# Shaping a nanobody against an RsbU N-terminal domain

The starting design is a 125-residue nanobody set against a mostly helical surface of its target, a phosphoserine phosphatase RsbU N-terminal domain-containing protein from Nocardioides.

Target sequence: MAGDVTDPLERFRLDYAPLLLRHLARRDESGLQAAYQLGRRAMQESVGLLDVVRVHNDLFLEVLATVRHLDEVLDLTETASTLLIDLVASFEVAQRGFMDARRGAQPE

Starting nanobody: QVQLQESGGGLVQAGGSLRLSCAASGRTDGIFAYGWYRQAPGKEREFVATIDVLDRTDYADSVKGRFTISRDNAKNTVYLQMNSLKPEDTAVYYCAAATLRRYRNGPDESSYNYWGQGTQVTVSS

Backbone model:
């Protein structure tokens, strides 16, 4: 069922879709922190990196299906990329922490 | 899941103006586009205007230049400003909403799965 909030991946999709649409509409940085925090929550709930990227790609492809003029494509793609980068940035931070702990190195 | 309630209809003289409102409630964060449709007595329901979350708009030829669709995200409300009204604008006006998945084929009526109950607009000569 759409809207099953007990499934972390579905919860992520429901929360990410409006962020992506708003970011495409505003074309500014107001949504980037929200995307970063959503990525952190997704990871804490054991949603994988590949799953979040797939959700982003699926949603963005649906947006591209609504394009009326080809000249919109480059601008929409560049705008969506900025949100995707901040979404996945939280996974990079956590992965660095994991690698540092696994090597036994003291946090610097 | 989404409920739509139109308001602002009524009786107006030809040449006059009305503003219709459509309040959306429920799971509105998944809505990609809103539209207005109208149905005159004895006629098929016809497209009037649509707006999506990217603020792209489209209008039926019969209303271009006279009607303006807009939205207020803070209020989850869509508006139809109708100017220079004519007797042939007399109809029941319906608000409709579509999710991104349904809207991918454009503003066709089949793209909309949530509909309001309608509000009557009557333009007298």
């Amino acid at each position: 069922m759409a809207g099953d909030v007990t499934d972390p991946l579905e919860r992520f999709r429901l929360d990410y879709a409006p962020l992506l649409l708003r970011h495409l509409a505003r074309r500014d940085e107001s949504g980037l922190q929200a995307a970063y925090q959503l990525g952190r929550r997704a990871m804490q709930e054991s949603v994988g990196l590949l799953d979040v990227v797939r959700v982003h790609n699926d949603l963005f492809l649906e947006v591209l299906a609504t394009v009326r003029h080809l000249d919109e494509v480059l601008d929409l793609t560049e705008t969506a990329s900025t949100l995707l980068i901040d979404l996945v940035a939280s996974f990079e931070v956590a992965q660095r922490g994991f690698m540092d702990a696994r090597r036994g190195a003291q946090p610097e | 899941q989404v409920q739509l309630q139109e308001s602002g209809g009524g009786l107006v003289q030809a040449g006059g103006s009305l503003r219709l409102s459509c309040a959306a409630s429920g799971r509105t964060d998944g809505i990609f586009a809103y539209g207005w449709y109208r149905q005159a007595p004895g006629k098929e329901r016809e497209f009037v205007a649509t707006i999506d979350v990217l603020d792209r708009t489209d209008y039926a030829d019969s209303v271009k230049g006279r009607f303006t669709i807009s939205r207020d995200n803070a209020k989850n409300t869509v508006y139809l400003q109708m100017n220079s009204l004519k007797p042939e604008d007399t109809a029941v006006y319906y608000c409709a909403a579509a999710t991104l998945r349904r809207y991918r084929n454009g503003p066709d009526e089949s793209s909309y799965n949530y509909w309001g109950q309608g509000t009557q607009v009557t333009v007298s000569s």

All structures here are computed, and each mutation's effect is inferred from prediction rather than measured. Residues are numbered sequentially along each chain, not by an antibody scheme.

All three binding loops reach the target. In CDR1, D29 rests on target P18, and F32 on L21 and T66. In CDR2, V53 meets target L21 and L54 lies against L24 and A25. Nanobody R56 hydrogen-bonds to target T66 and forms a salt bridge with E72, close to the like-charged R68, while the backbone of T57 hydrogen-bonds to that same R68. In CDR3, L100 sits against target E62 and V63, and Y103 hydrogen-bonds to R68.

Each candidate is made from the best design so far, the incumbent, and compared with it.

## CDR2 and its neighbor in CDR1

What does L54Y do where the nanobody meets target L24 and A25?

Result: Predicted affinity decreases sharply, and L54 stays. Leucine covers these nonpolar residues, whereas the tyrosine variant finds no reliable placement. One plausible reason is that tyrosine brings a hydroxyl to a greasy patch, where it would give up water without gaining a partner.

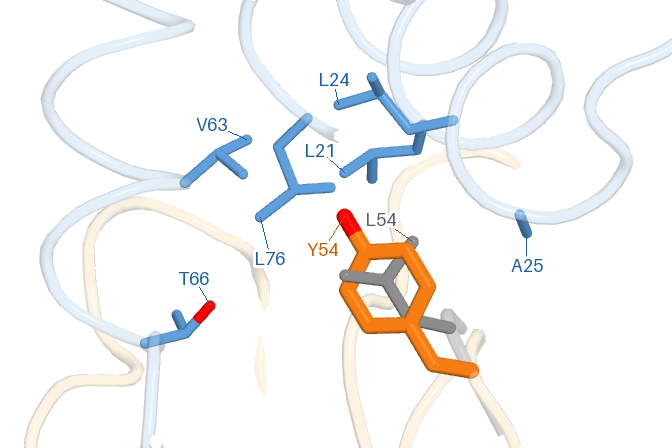
L54Y among target L21, L24, A25, V63, T66 and L76, with the old side chain gray, the new one orange and target residues blue. Only one of the repeated predictions is pictured each time, with dashes for its possible hydrogen bonds; some don't hold up in repeat predictions, and the text doesn't count them.

How does D58Q fare beside target R68?

Result: It is predicted to be harmless but no real gain, so the incumbent stands. Aspartate only grazes R68, while glutamine lies against it. Nanobody Y103 also gains contact with target T66, and R56 is no longer close to R68's charge, yet these shifts add up to little.

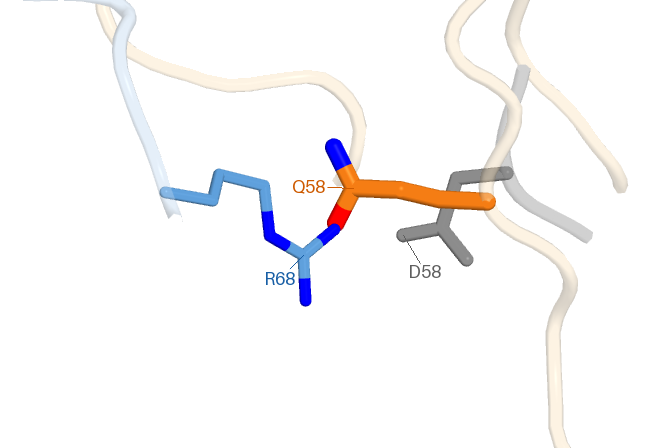
D58Q beside target R68.

What follows from F32N in CDR1?

Result: The mutation is predicted to be very harmful and is dropped. The phenylalanine ring spans target L21 and T66, and with asparagine no convincing complex forms. A small polar amide probably cannot replace that broad nonpolar face.

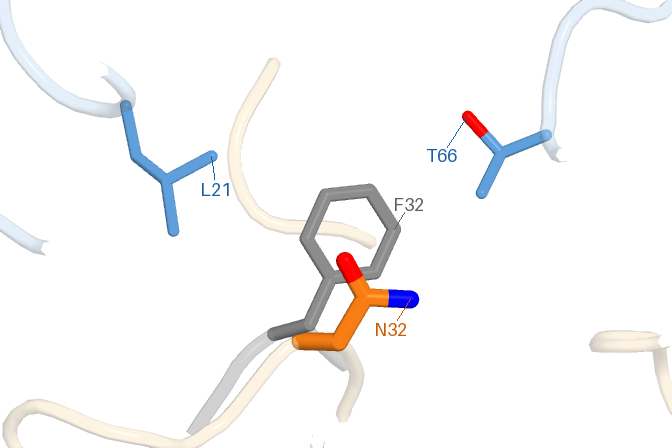
F32N laid onto the earlier design's pose, with target L21 and T66.

What happens when V53D and R56S arrive together?

Result: The pair is predicted to weaken binding greatly, and neither is kept. V53D puts a charge where valine touched target L21, and R56S removes the side chain that bonded to T66 and E72. The pose becomes uncertain, and either mutation, or both, could be responsible.

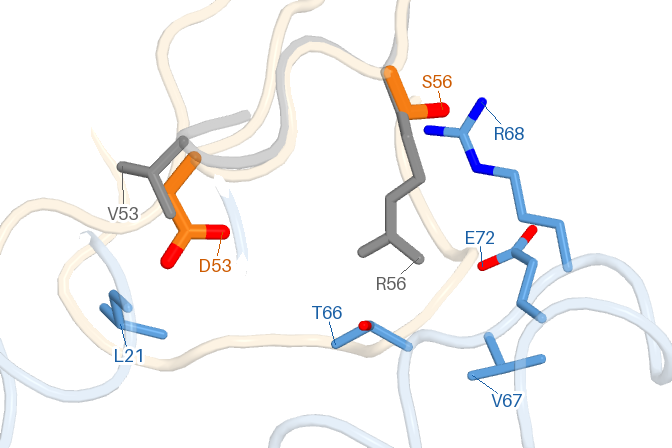
V53D and R56S laid onto the earlier design's pose, with target L21, T66, V67, R68 and E72.

## CDR3 near target E62

Does L100I, a swap between isomers, make a difference?

Result: Predicted affinity decreases, so L100 remains. Leucine fits against target E62 and V63, but the isoleucine variant cannot be placed with confidence. Since the two are alike in size and greasiness, shape is the likely issue: isoleucine branches closer to the backbone.

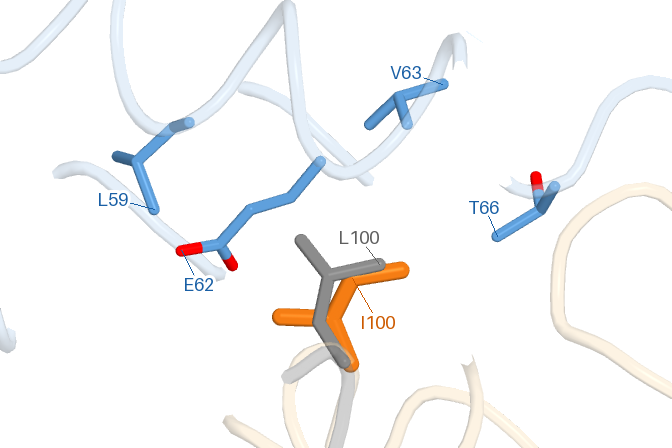
L100I with target L59, E62, V63 and T66.

And R101S, one position along?

Result: This mutation is predicted to be helpful, and the candidate becomes the incumbent. Arginine and serine both merely brush target E62, so the contacts do not explain the gain.

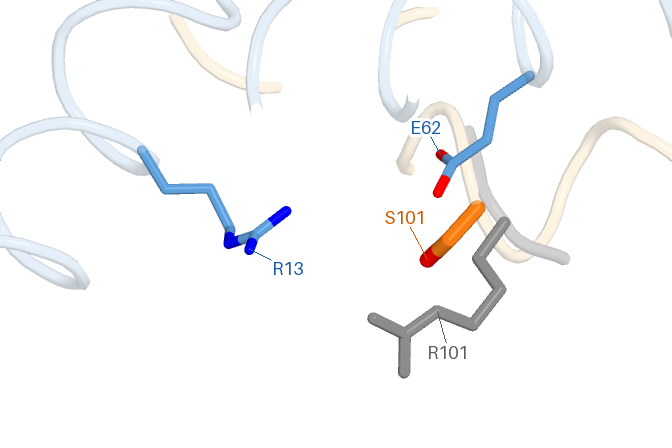
R101S near target R13 and E62.

## CDR2 and the surface around target P18

What does R56G do to the updated nanobody?

Result: It is predicted to weaken binding severely and is discarded. Arginine hydrogen-bonds to target T66, leans on it and pairs with E72. Glycine has no side chain for any of this and may also loosen the loop, which could be why no dependable pose emerges.

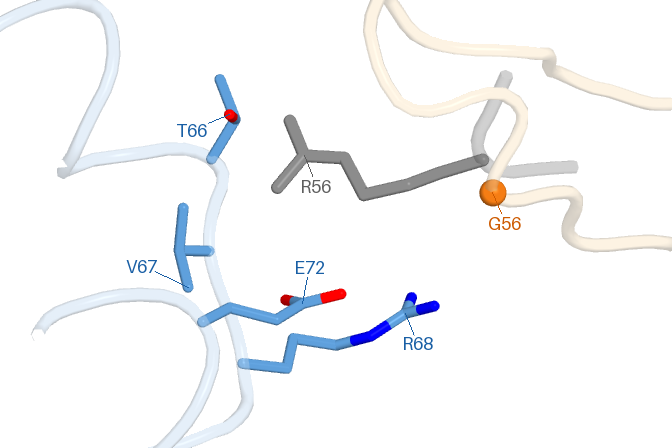
R56G with target T66, V67, R68 and E72.

How does the loop respond to L54P?

Result: A large decrease in predicted affinity leaves the incumbent in place. Leucine's contact with target L24 and A25 gives way to an unresolved binding mode. Proline reaches less far and restricts the backbone, and either property might spoil the fit.

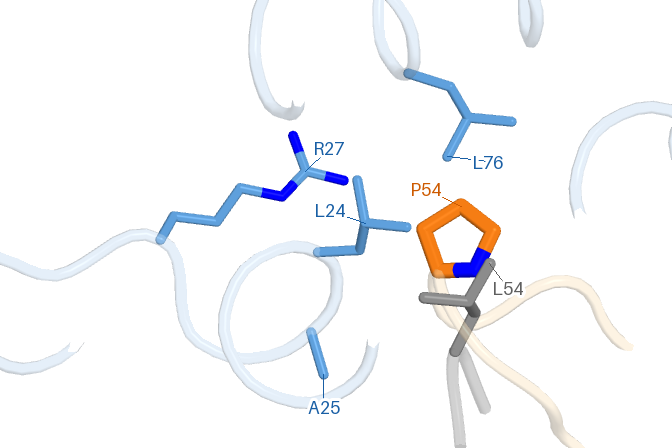
L54P with target L24, A25, R27 and L76.

What about D29S in CDR1 combined with T57D in CDR2?

Result: Predicted affinity is essentially unchanged, and the pair is not carried forward. Serine only skims target P18, where aspartate made fuller contact, and nanobody V53 loses touch with L21. D57 keeps the hydrogen bond to target R68, understandably, since it comes from the nanobody's backbone.

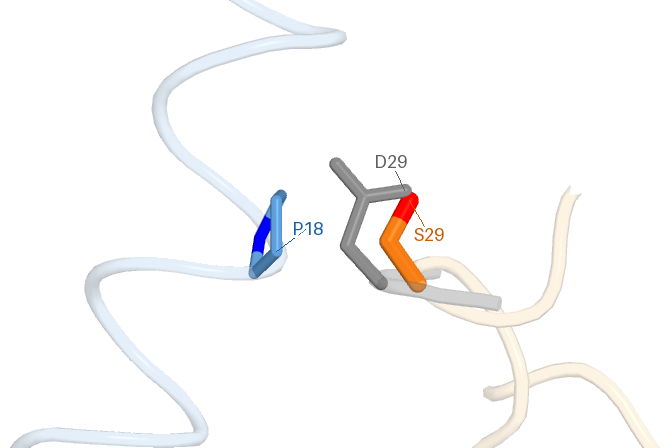
D29S beside target P18.

Where does R56L leave the design?

Result: The swap is predicted to be strongly harmful, so R56 stays. Leucine offers nonpolar bulk but cannot reproduce arginine's hydrogen bond to target T66 or its salt bridge with E72, and the complex is no longer well defined. This suggests that filling space is not enough here.

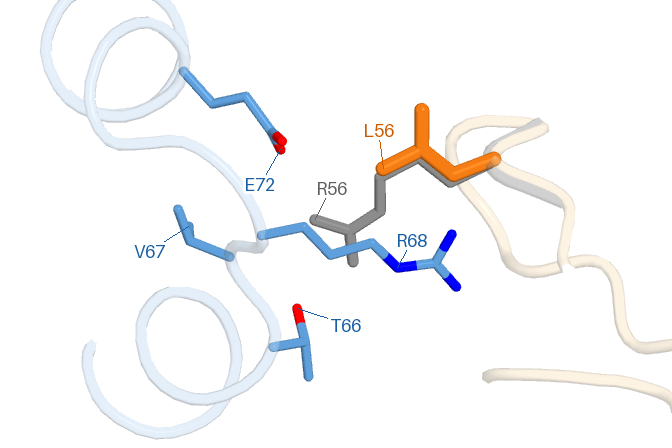
R56L laid onto the earlier design's pose, with target T66, V67, R68 and E72.

What comes of L54F?

Result: Predicted affinity increases, and F54 joins S101 in the incumbent. Phenylalanine keeps leucine's contacts with target L24 and A25 and extends to V63 and L76, although nanobody V53 loses its contact with L21. The ring appears to fill this hydrophobic patch more completely. Tyrosine differs only by a hydroxyl, which points to that group as the earlier problem, though it was tried before R101S.

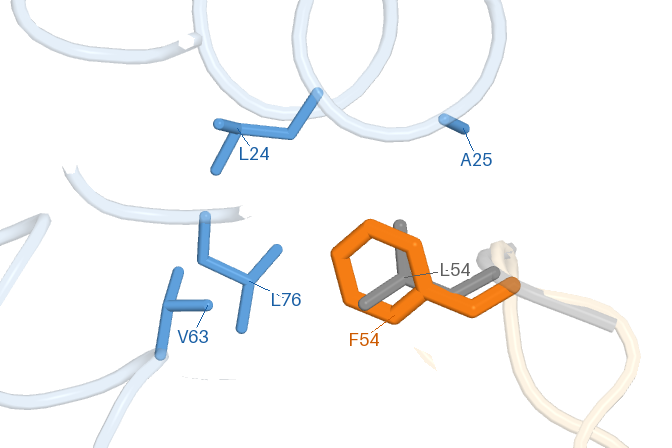
L54F with target L24, A25, V63 and L76.

## Along CDR3, with CDR1

What is the effect of Y103G?

Result: It is predicted to weaken binding and is set aside. In the incumbent, Y103 makes only glancing contact with target T66 and R68. With glycine the pose shifts, leaving position 103 just within reach of target R13 and D58. The tyrosine may matter more for the loop's shape than for its direct contacts.

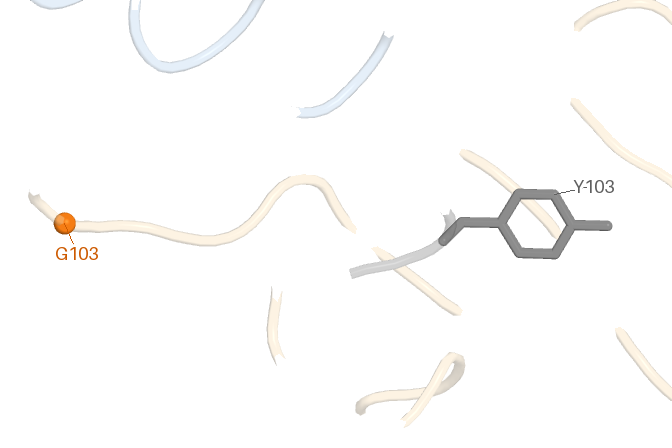
Y103G with the old binder laid onto the new pose and no target residue close enough to draw.

How do G30L and R104Y perform as a pair?

Result: Together they are predicted to strengthen binding, and both enter the incumbent. G30 had no consistent contact, whereas leucine settles onto the nonpolar target residues L14 and P18. Y104 retains arginine's contact with target A65 and adds E62. Each seems to cover more surface, but neither is tested alone, so the credit cannot be divided.

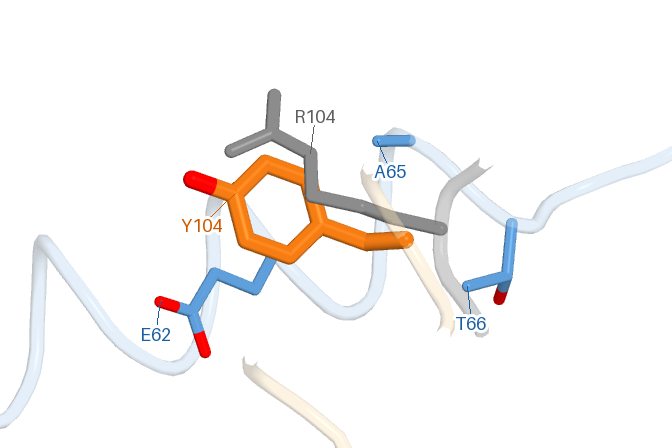
R104Y with target E62, A65 and T66.

Does S111G, farther along CDR3, change anything?

Result: The mutation is predicted to be harmful, and S111 is retained. Neither serine nor glycine makes lasting contact with the target. However, nanobody Y104 leaves target E62 and A65, while N105 comes against T66 and hydrogen-bonds to its backbone. Glycine's flexibility may let the loop rearrange less favorably.

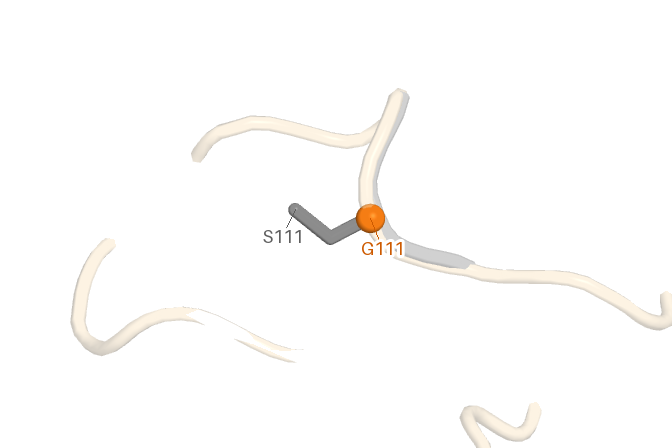
S111G, with no target residue near enough to be shown.

## Target-facing side chains of CDR2 and CDR1

What does F54N mean for the patch around target L24?

Result: Predicted affinity decreases steeply, and the incumbent keeps F54. The ring touched target L24, A25, V63 and L76, while the asparagine variant has no trustworthy pose. A short polar side chain seems poorly matched to a surface made of hydrocarbon.

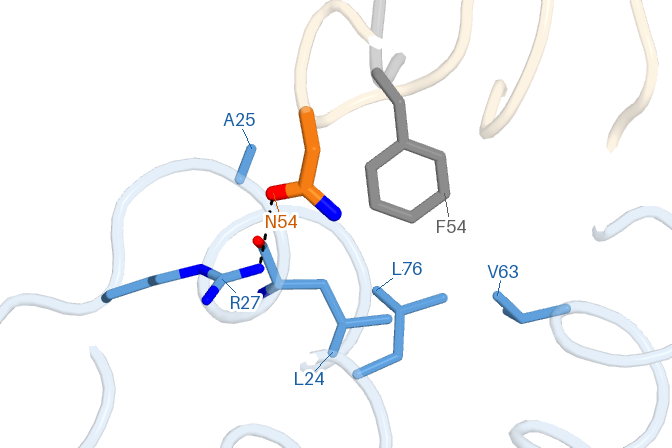
F54N with target L24, A25, R27, V63 and L76.

How does R56L fare now that L30, F54 and Y104 are present?

Result: Once more it is predicted to weaken binding drastically, and it is rejected. Here arginine hydrogen-bonds to both the backbone and side chain of target T66, lies against T66 and R68, and pairs with E72. With leucine the placement is again unreliable, so the added packing elsewhere apparently cannot substitute for these interactions.

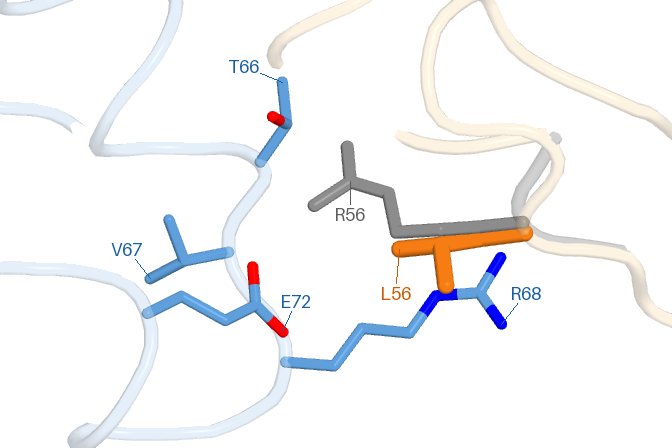
R56L overlaid on the earlier design's pose, beside target T66, V67, R68 and E72.

What happens with R27Y in the nanobody's CDR1?

Result: This change is predicted to be harmful, so arginine stays. It forms a hydrogen bond to the backbone of target L14 and a salt bridge with D15. Tyrosine rests on target M1 instead, and nanobody L30 loses contact with P18. The charged link probably helps hold CDR1 against this helix.

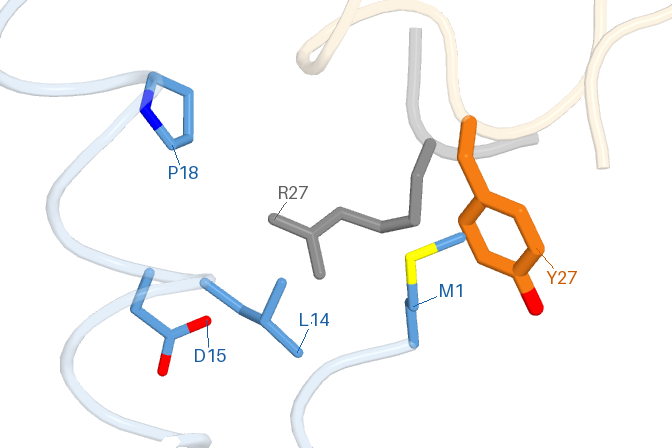
R27Y with target M1, L14, D15 and P18.

## The whole interface

The best design overall carries G30L, L54F, R101S and R104Y. Its predicted binding is far better than that of the starting nanobody, though confidence in the modelled interface is only moderate.

Final nanobody: QVQLQESGGGLVQAGGSLRLSCAASGRTDLIFAYGWYRQAPGKEREFVATIDVFDRTDYADSVKGRFTISRDNAKNTVYLQMNSLKPEDTAVYYCAAATLSRYYNGPDESSYNYWGQGTQVTVSS

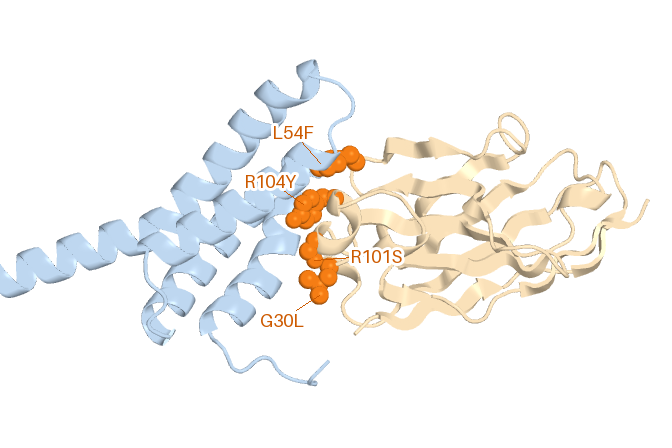
The final complex, with the target pale blue, the nanobody pale orange and side chains that differ from the start as orange spheres.

## What this target wants from a binder

The predictions favor hydrophobic and aromatic side chains spread across the target's helices. Phenylalanine is the best residue tried at nanobody position 54, where it reaches target L24, A25, V63 and L76. F32 covers target L21 and T66, and leucine is preferred over isoleucine at position 100, against E62 and V63. L30 and Y104, favored as a pair, add packing on target L14 and P18 and on E62 and A65, respectively.

They also favor arginines that combine a salt bridge with hydrogen bonding: nanobody R56 at target E72 and T66, and nanobody R27 at D15 and the L14 backbone. A nearby acid is not reason enough for arginine, however, since serine does better at position 101 beside target E62. The substitutions tried at nanobody positions 29, 57 and 58 make little difference.

The changes to avoid, by these predictions, are polar groups or proline at position 54, a small polar residue at 32, and the loss of R27 or R56. Glycine at 103 or 111 is also disfavored, probably because residues with little direct contact can still hold CDR3 in a shape that suits the target.